A tyrosine projects from a loop of the target, a bacterial flavin reductase-like FMN-binding protein, beside a largely nonpolar patch in a site that also holds several arginines. A 90-residue minibinder is modelled against this surface. All structures and changes in binding described here are computed, and none has been measured.

Target sequence: MSLDSRSFRKALGSFASGVTVITAIDPETDSPVGVTVSAFSSLSLDPPLVLFCLGRTGSCVSAIEAAGRFAVNILADDQRDISARFAGPVDARWRDLAWESLSDGSPALPGALTVLECVLTRTIEGGDHLIFIGEVQTILSRDGARPLIYQGGGYLDFPLP

Starting binder: GKTPEEKLENALEAIKEYMKETDFGFSPNGFQEDALEYIAEHNEEFAEFVEEIREIVPGISSGELFDILLDAVENEEAYEELLEFIEENR

Predicted complex (target, then binder):
Amino acid sequence: MSLDSRSFRKALGSFASGVTVITAIDPETDSPVGVTVSAFSSLSLDPPLVLFCLGRTGSCVSAIEAAGRFAVNILADDQRDISARFAGPVDARWRDLAWESLSDGSPALPGALTVLECVLTRTIEGGDHLIFIGEVQTILSRDGARPLIYQGGGYLDFPLP
Amino acid sequence: GKTPEEKLENALEAIKEYMKETDFGFSPNGFQEDALEYIAEHNEEFAEFVEEIREIVPGISSGELFDILLDAVENEEAYEELLEFIEENR
């Protein structure tokens, strides 16, 4: 007996998460790539590792593998528009968008709560997805920002104290 | 005007086209609210369809509505059940 797709998505949606945008430079084109991901987790303290998951046919998969590096942009609560942009049509993601190069060339998105500069250490198959494991090289954080929160197929408003 | 079946089929085609342009798929990591809102913003017929459904099911979230429609794209039984629901409540 297999689980139906809708029930599975609904069950997983009960787990609230932050939102990330994974960014890299495609070495074939020297152009930025990026995609919104909620399937992000810390993994290890020593070495300092994180992971995220992408569908095997995702637009950024080959670029990230070829680059061997990426940035994790953990979004702030005022960046829902950035989240929507990188979840939307691939061709429109970078149009008229300001971004900064990290020391390894990976794009950092202005205003992000936290940016993690990472080296890709492993890619692991997980069904119809790949797990990307990165070792964190550099951390940039923004003071006073609150995280963008995602649950149940949508965003949550973060209440003020 | 168009029948409920024609309206539903057109809405599902809009979803299929969105999926071709984006990384959205059958992934548990999908951004359903963003998907529905983007399509409605760029497709008037889809936006009208969404409003018709919201008249039938007041308060349904964009995420929940998108998941129902995506299920109908993926599953013939889900399509039939949704069409029957729409026809019974129009």
């Amino acid at each position: 007996m297999s689980l139906d797709s809708r029930s599975f998505r609904k069950a997983l949606g009960s787990f609230a998460s932050g939102v990330t945008v994974i960014t890299a430079i495609d070495p074939e084109t020297d152009s930025p790539v990026g995609v919104t991901v909620s399937a992000f987790s810390s993994l290890s303290l020593d070495p300092p590792l994180v992971l995220f998951c992408l569908g095997r046919t995702g637009s950024c998969v080959s670029a990230i593998e070829a680059a061997g590096r990426f940035a994790v942009n953990i979004l702030a609560d005022d960046q829902r528009d950035i989240s929507a942009r990188f979840a939307g049509p691939v061709d429109a993601r970078w149009r008229d968008l300001a971004w900064e190069s990290l020391s390894d060339g990976s794009p950092a998105l202005p205003g992000a709560l936290t940016v993690l500069e990472c080296v890709l250490t492993r890619t692991i198959e997980g069904g119809d997805h790949l797990i990307f494991i990165g070792e964190v090289q550099t951390i940039l954080s923004r003071d006073g920002a609150r995280p963008l929160i995602y649950q149940g197929g949508g965003y949550l408003d973060f209440p003020l104290p | 005007g168009k029948t409920p079946e024609e309206k539903l089929e057109n809405a599902l085609e809009a979803i299929k086209e969105y999926m071709k342009e984006t990384d959205f798929g059958f992934s548990p990591n999908g951004f359903q609210e963003d998907a529905l809102e983007y399509i409605a913003e760029h497709n008037e017929e889809f936006a009208e369809f969404v409003e018709e459904i919201r008249e039938i099911v007041p308060g349904i979230s964009s995420g929940e509505l998108f998941d129902i429609l995506l299920d109908a794209v993926e599953n013939e039984e889900a399509y039939e059940e949704l069409l029957e629901f729409i026809e019974e409540n129009r």

Each mutant is built on, and compared with, the best design so far, called the parent. Substituted residues always belong to the binder, and their contact partners to the target.

Gly30Pro replaces a loop glycine whose backbone hydrogen-bonds to the target's Tyr150. The mutant's predicted affinity increases, and it becomes the parent. Proline keeps that bond and rests against Arg9. Elsewhere, binder Pro28 reaches target Phe8 and binder Asp67 pairs with target Arg6, while binder Gln32 loses a hydrogen bond to Tyr150. The ring probably stiffens the loop as well as adding contact surface.

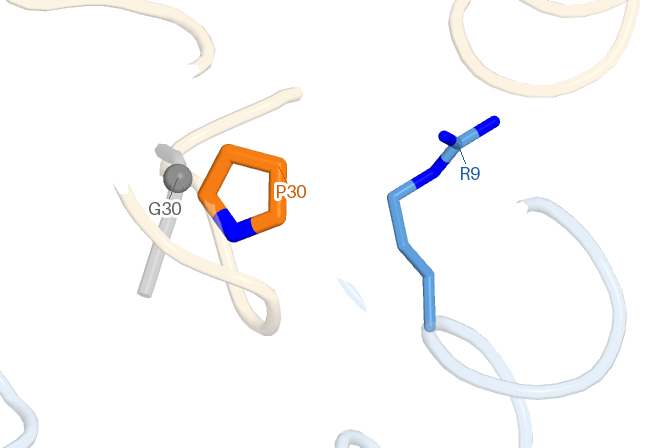
Gly30Pro beside target Arg9, with the old residue in gray, the new one in orange and the target in blue. Only one of the repeated predictions is pictured each time, with dashes for its possible hydrogen bonds; the discussion ignores those that don't recur across predictions.

Glu21Ile and Pro28Thr alter a glutamate that lies against Pro89 and bonds to Val90 backbone to backbone, and a loop proline that touches Phe8 and Leu12. Predicted binding is flat, and the parent stays. Ile21 keeps both interactions, whereas Thr28 retains only Leu12. A backbone bond needs no particular side chain, which may explain the tolerance at position 21.

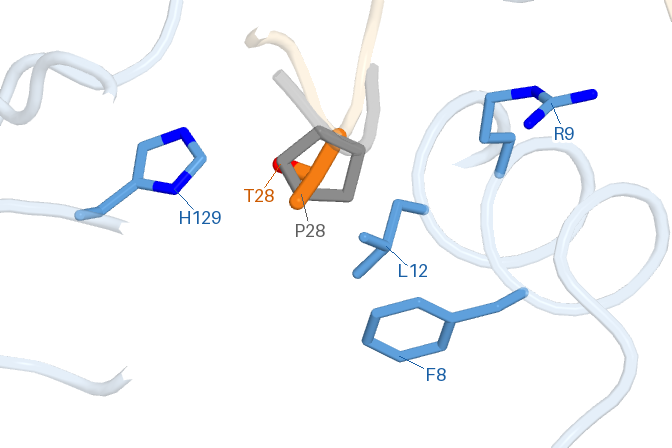
Pro28Thr with target Phe8, Arg9, Leu12 and His129.

Asp23Asn, Pro30Gln, Glu33Asp and Asp71Thr come together. In the parent, Asp23 bonds to Ser59 and pairs with Arg93, Pro30 meets Arg9 and Tyr150, Glu33 links Arg80 and Gly153, and Asp71 touches Arg6. The computed effect is strongly unfavorable, and the mutant is discarded. It cannot be placed reliably on the target, so its contacts are unknown. Lost negative charge, a shorter reach toward Arg80 and a looser loop could each contribute.

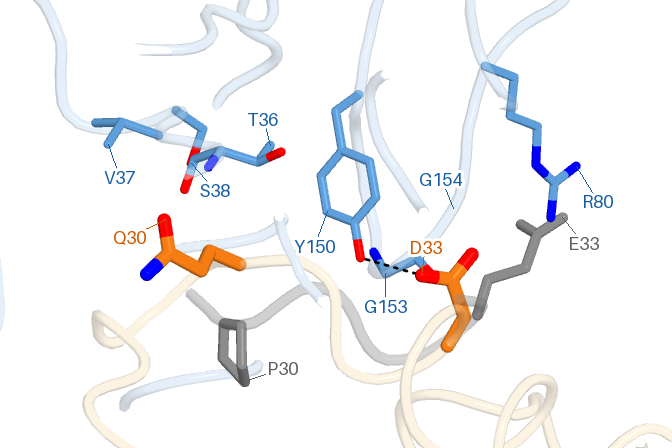
Glu33Asp and Pro30Gln among target residues including Arg80, Tyr150 and Gly153.

Glu45Leu changes a residue in the third helix that has no lasting contact with the target. Given this substitution, the binder will likely bind much as before, so the parent is kept. Leucine makes no lasting contact either, consistent with a position outside the interface.

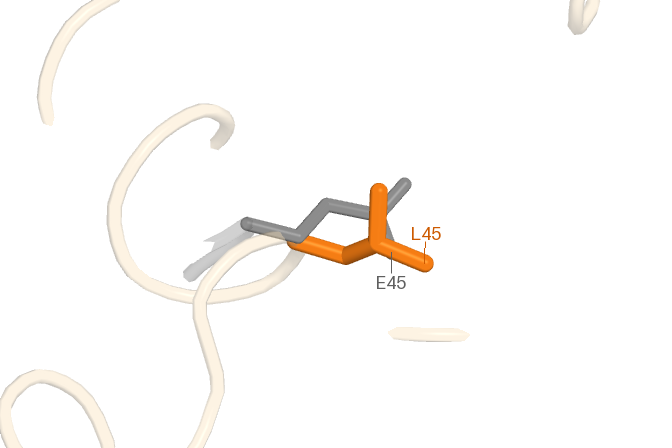
Glu45Leu, with no target residue near enough to draw.

Asp34Pro and Ala40Val both fall in the second helix, where Asp34 touches Ala84 and hydrogen-bonds to Tyr155, and Ala40 lies off the interface. Modelled affinity increases, and both substitutions are carried forward. Pro34 sits against Ala84 and Tyr155 without the hydrogen bond, and Val40 stays out of contact. Binder Glu33 gains packing against Tyr155, although binder Glu37 loses its salt bridge to Arg80. Proline plausibly suits both the first turn of a helix and this nonpolar surface, but this mutant alone cannot separate the two substitutions.

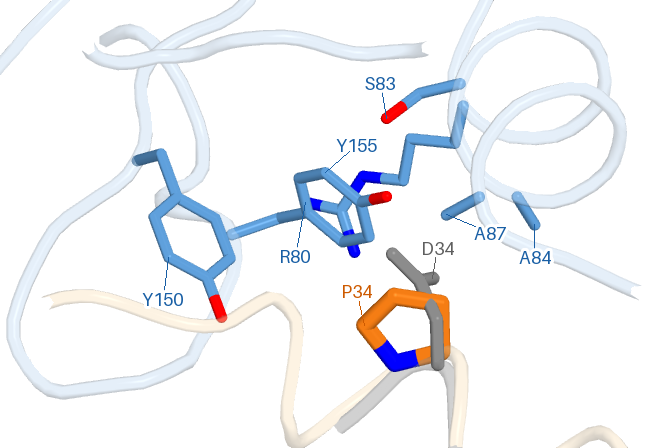
Asp34Pro among target residues including Arg80, Ala84 and Tyr155.

Asp67Glu lengthens an acidic side chain in the fourth helix that pairs with Arg6 and Arg9. The prediction is for essentially level binding, and the parent stands. Glutamate still touches Arg6 but forms a salt bridge only with Arg9, suggesting that negative charge here matters more than the exact pairing.

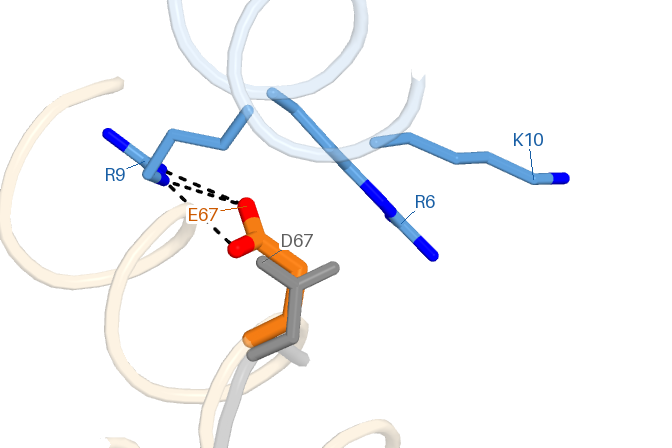
Asp67Glu with target Arg6, Arg9 and Lys10.

Glu21Met and Gln32Leu replace the glutamate next to Pro89 and Val90 and a glutamine whose backbone bonds to Tyr150. Their predicted effect is neutral, and the pair is not adopted. Those contacts persist and Leu32 adds one with Gly153, while binder Asp71 loses a salt bridge to Arg6. Both substituted positions hydrogen-bond through the main chain, which probably makes them forgiving.

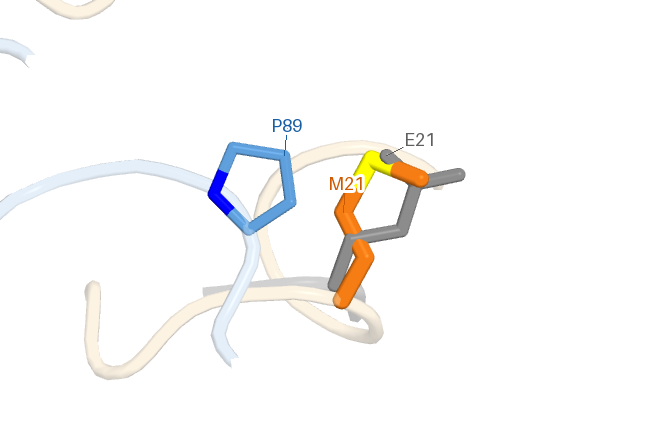
Glu21Met beside target Pro89.

Glu21Ala, Pro30Met, Gln32Leu and Pro34Asp alter the residues that meet Pro89, Arg9, Tyr150 and Tyr155, respectively. This mutant is expected to bind far worse and is set aside. Ala21 no longer touches Pro89, Met30 keeps the proline's partners, Leu32 reaches Gly153, and Asp34 recovers its hydrogen bond to Tyr155. Binder Glu33 loses its packing against Tyr155, and Asp71 its salt bridge to Arg6. Removing two rigid prolines is a plausible cause, though no single substitution can be blamed.

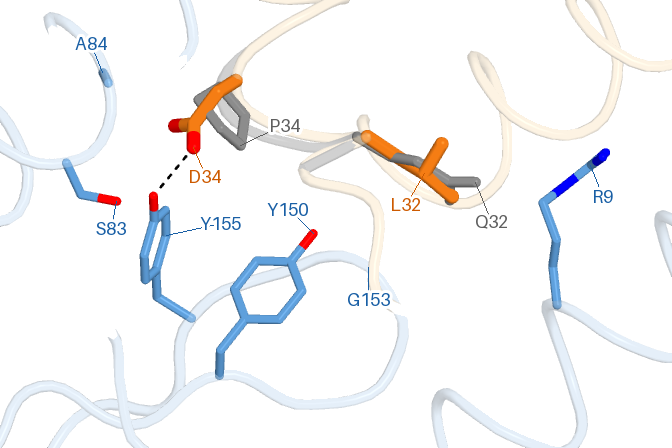
Pro34Asp and Gln32Leu among target residues including Ala84, Tyr150, Gly153 and Tyr155.

Tyr79Phe removes a hydroxyl from a fifth-helix residue outside the interface. Predicted affinity is maintained, and the parent is unchanged. Phe79 also stays clear of the target. New contacts from binder Phe26 to His129 and from binder Asn29 to Leu12 bring no evident benefit.

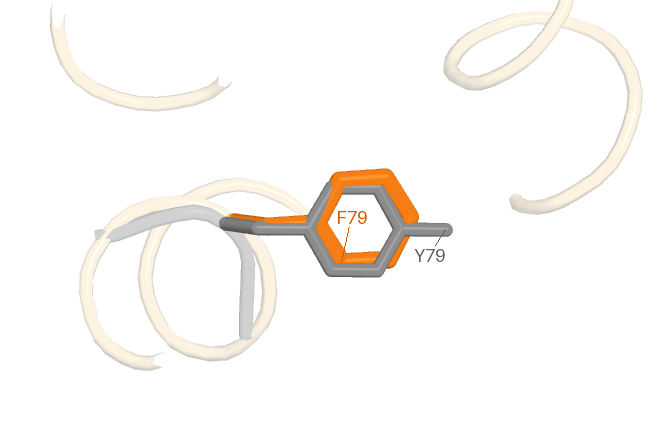
Tyr79Phe, with no target residue within drawing range.

Lys7Arg, Glu21Met, Phe26Ser and Ile39Leu are combined. Lys7 and Ile39 have no stable partner on the target, Glu21 meets Pro89 and Val90, and Phe26 only grazes Asp128 and His129. Predicted binding is up, and all four enter the parent. Ser26 hydrogen-bonds to Asp128, while contacts at the other three positions are unchanged. A small hydroxyl probably suits the target's carboxylate better than an aromatic ring does, although the serine is not tested alone.

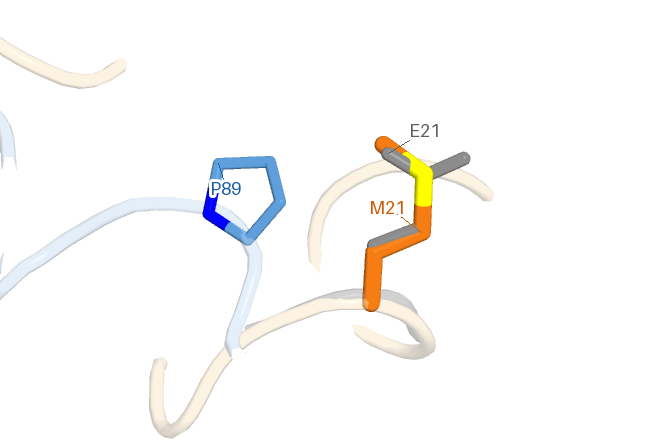
Glu21Met next to target Pro89.

Pro34Asp, on its own, replaces the proline lying against Ala84 and Tyr155. The modelled effect is strongly unfavorable, so proline stays. Aspartate touches both residues and hydrogen-bonds to Tyr155, but the binder's preceding loop changes partners, giving up contacts with target Val35, Asp128 and Phe8 and gaining others with Gly55, Gly58 and His129. This isolates the value of Pro34, whose rigidity and nonpolar ring apparently outweigh a hydrogen bond.

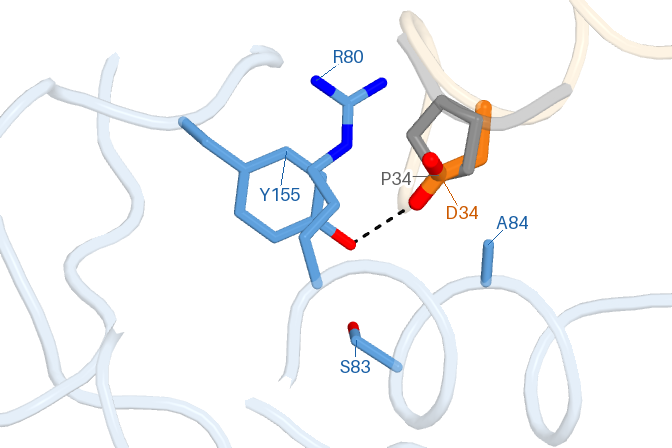
Pro34Asp with target Arg80, Ser83, Ala84 and Tyr155.

Glu74Gln neutralizes a fourth-helix residue that forms a salt bridge with Arg9. The binder is predicted to bind worse with it, and glutamate is retained. Glutamine hydrogen-bonds to Ser5 and Arg9, but these bonds seem not to make up for the attraction between opposite charges.

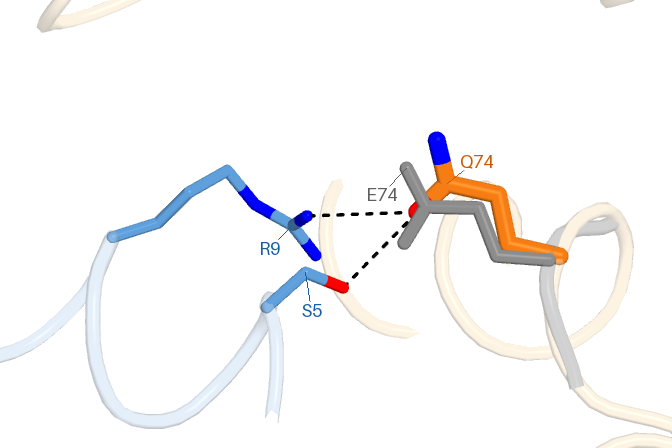
Glu74Gln with target Ser5 and Arg9.

Gly63Gln adds a side chain where the fourth helix just brushes Gly153. Computed affinity decreases, and glycine remains. Glutamine lies against Gly152 and Gly153 and bonds to the Gly152 backbone, while binder Asp67 loses its salt bridge to Arg6. The added bulk may nudge the helix away from its preferred position.

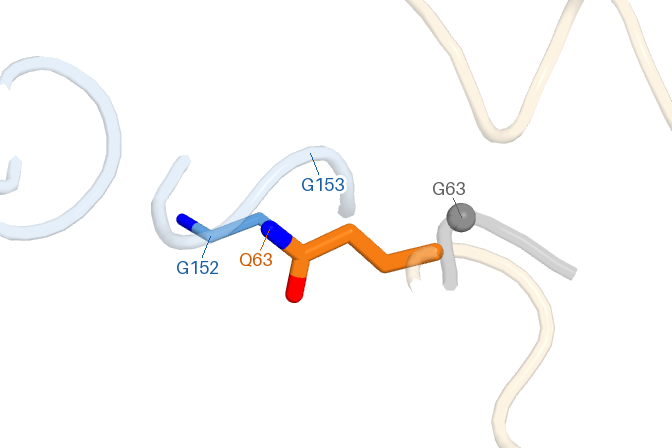
Gly63Gln with target Gly152 and Gly153.

Phe31Leu and Pro34Phe replace the ring nestled among Val19, Thr36, Val37, Ser38, Ala87 and Tyr150, and the proline against Ala84 and Tyr155. Predicted binding is sharply down, and the parent is kept. No dependable bound arrangement emerges, so contacts cannot explain the loss. Leucine may underfill the pocket, while phenylalanine at position 34 may crowd the surface and lacks proline's rigidity.

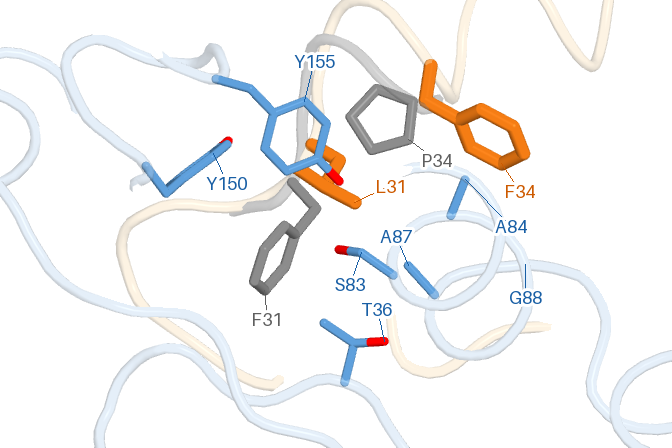
Phe31Leu and Pro34Phe among target residues including Thr36, Ala84, Ala87, Tyr150 and Tyr155.

Phe31His and Pro34Val change the same pocket-filling ring and the same proline beside Ala84 and Tyr155. The prediction is strongly unfavorable, and neither is adopted. His31 keeps Thr36 and Tyr150 and hydrogen-bonds to Ser38, but loses Val19, Val37 and Ala87. Val34 retains the proline's partners. A polar ring probably serves the pocket's nonpolar walls poorly, though losing proline could also account for much of the decline.

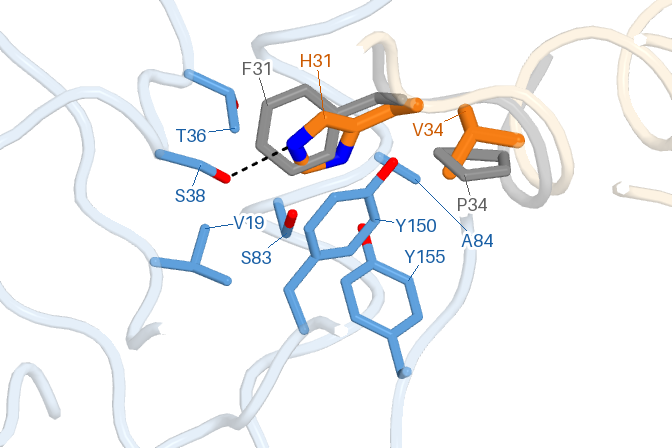
Phe31His and Pro34Val among target residues including Val19, Ser38, Ala84, Tyr150 and Tyr155.

Thr3Ser, Met19Ala, Ser26Gln and Gln32Leu alter two residues off the interface, the serine bonded to Asp128, and the glutamine bonded to Tyr150. The mutant is expected to bind worse and is not retained. Ser3 and Ala19 remain out of contact, Gln26 only skims Asp128 and His129, and Leu32 adds Gly153. Binder Phe31 also loses Ala87, and Asp71 its salt bridge to Arg6. The missing bond to Asp128 may contribute, but the substitutions cannot be disentangled.

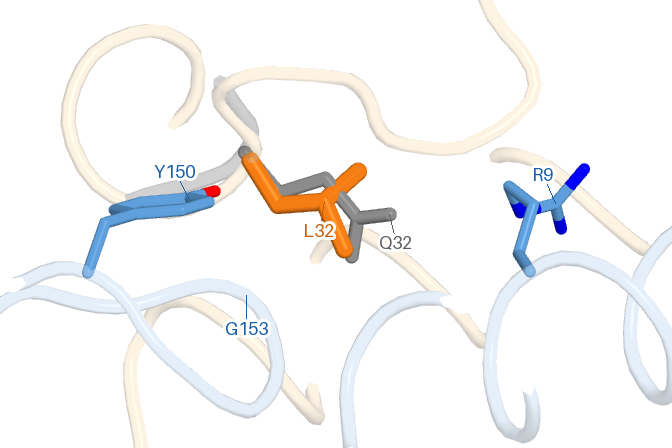
Gln32Leu with target Arg9, Tyr150 and Gly153.

The best design overall carries Lys7Arg, Glu21Met, Phe26Ser, Gly30Pro, Asp34Pro, Ile39Leu and Ala40Val. It is predicted to bind far better than the starting binder, and its interface is modelled with confidence.

Final binder: GKTPEERLENALEAIKEYMKMTDFGSSPNPFQEPALEYLVEHNEEFAEFVEEIREIVPGISSGELFDILLDAVENEEAYEELLEFIEENR

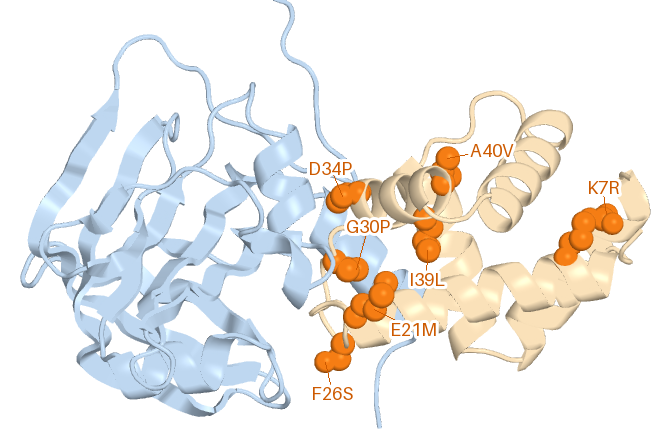
The final complex, with the target in pale blue, the binder in pale orange and side chains that differ from the start as orange spheres.

The predictions favor a binder that seats Phe31 in the pocket beside target Tyr150 and flanks it with prolines, at position 30 against Arg9 and at position 34 against Ala84 and Tyr155. Each proline is supported by a single substitution, whereas the case for Phe31 rests on its contacts and on double mutants. Around this core, acidic side chains should face the target's arginines: most clearly Glu74 at Arg9, and probably Asp23 at Arg93, Glu33 at Arg80, and positions 67 and 71 near Arg6. A small hydrogen-bond donor at position 26 appears to suit target Asp128, while position 21 accepts several side chains large enough to reach Pro89. The predictions argue against shrinking the ring at position 31 or making it polar, adding bulk at position 63, and trading a proline or a salt bridge for extra hydrogen bonds.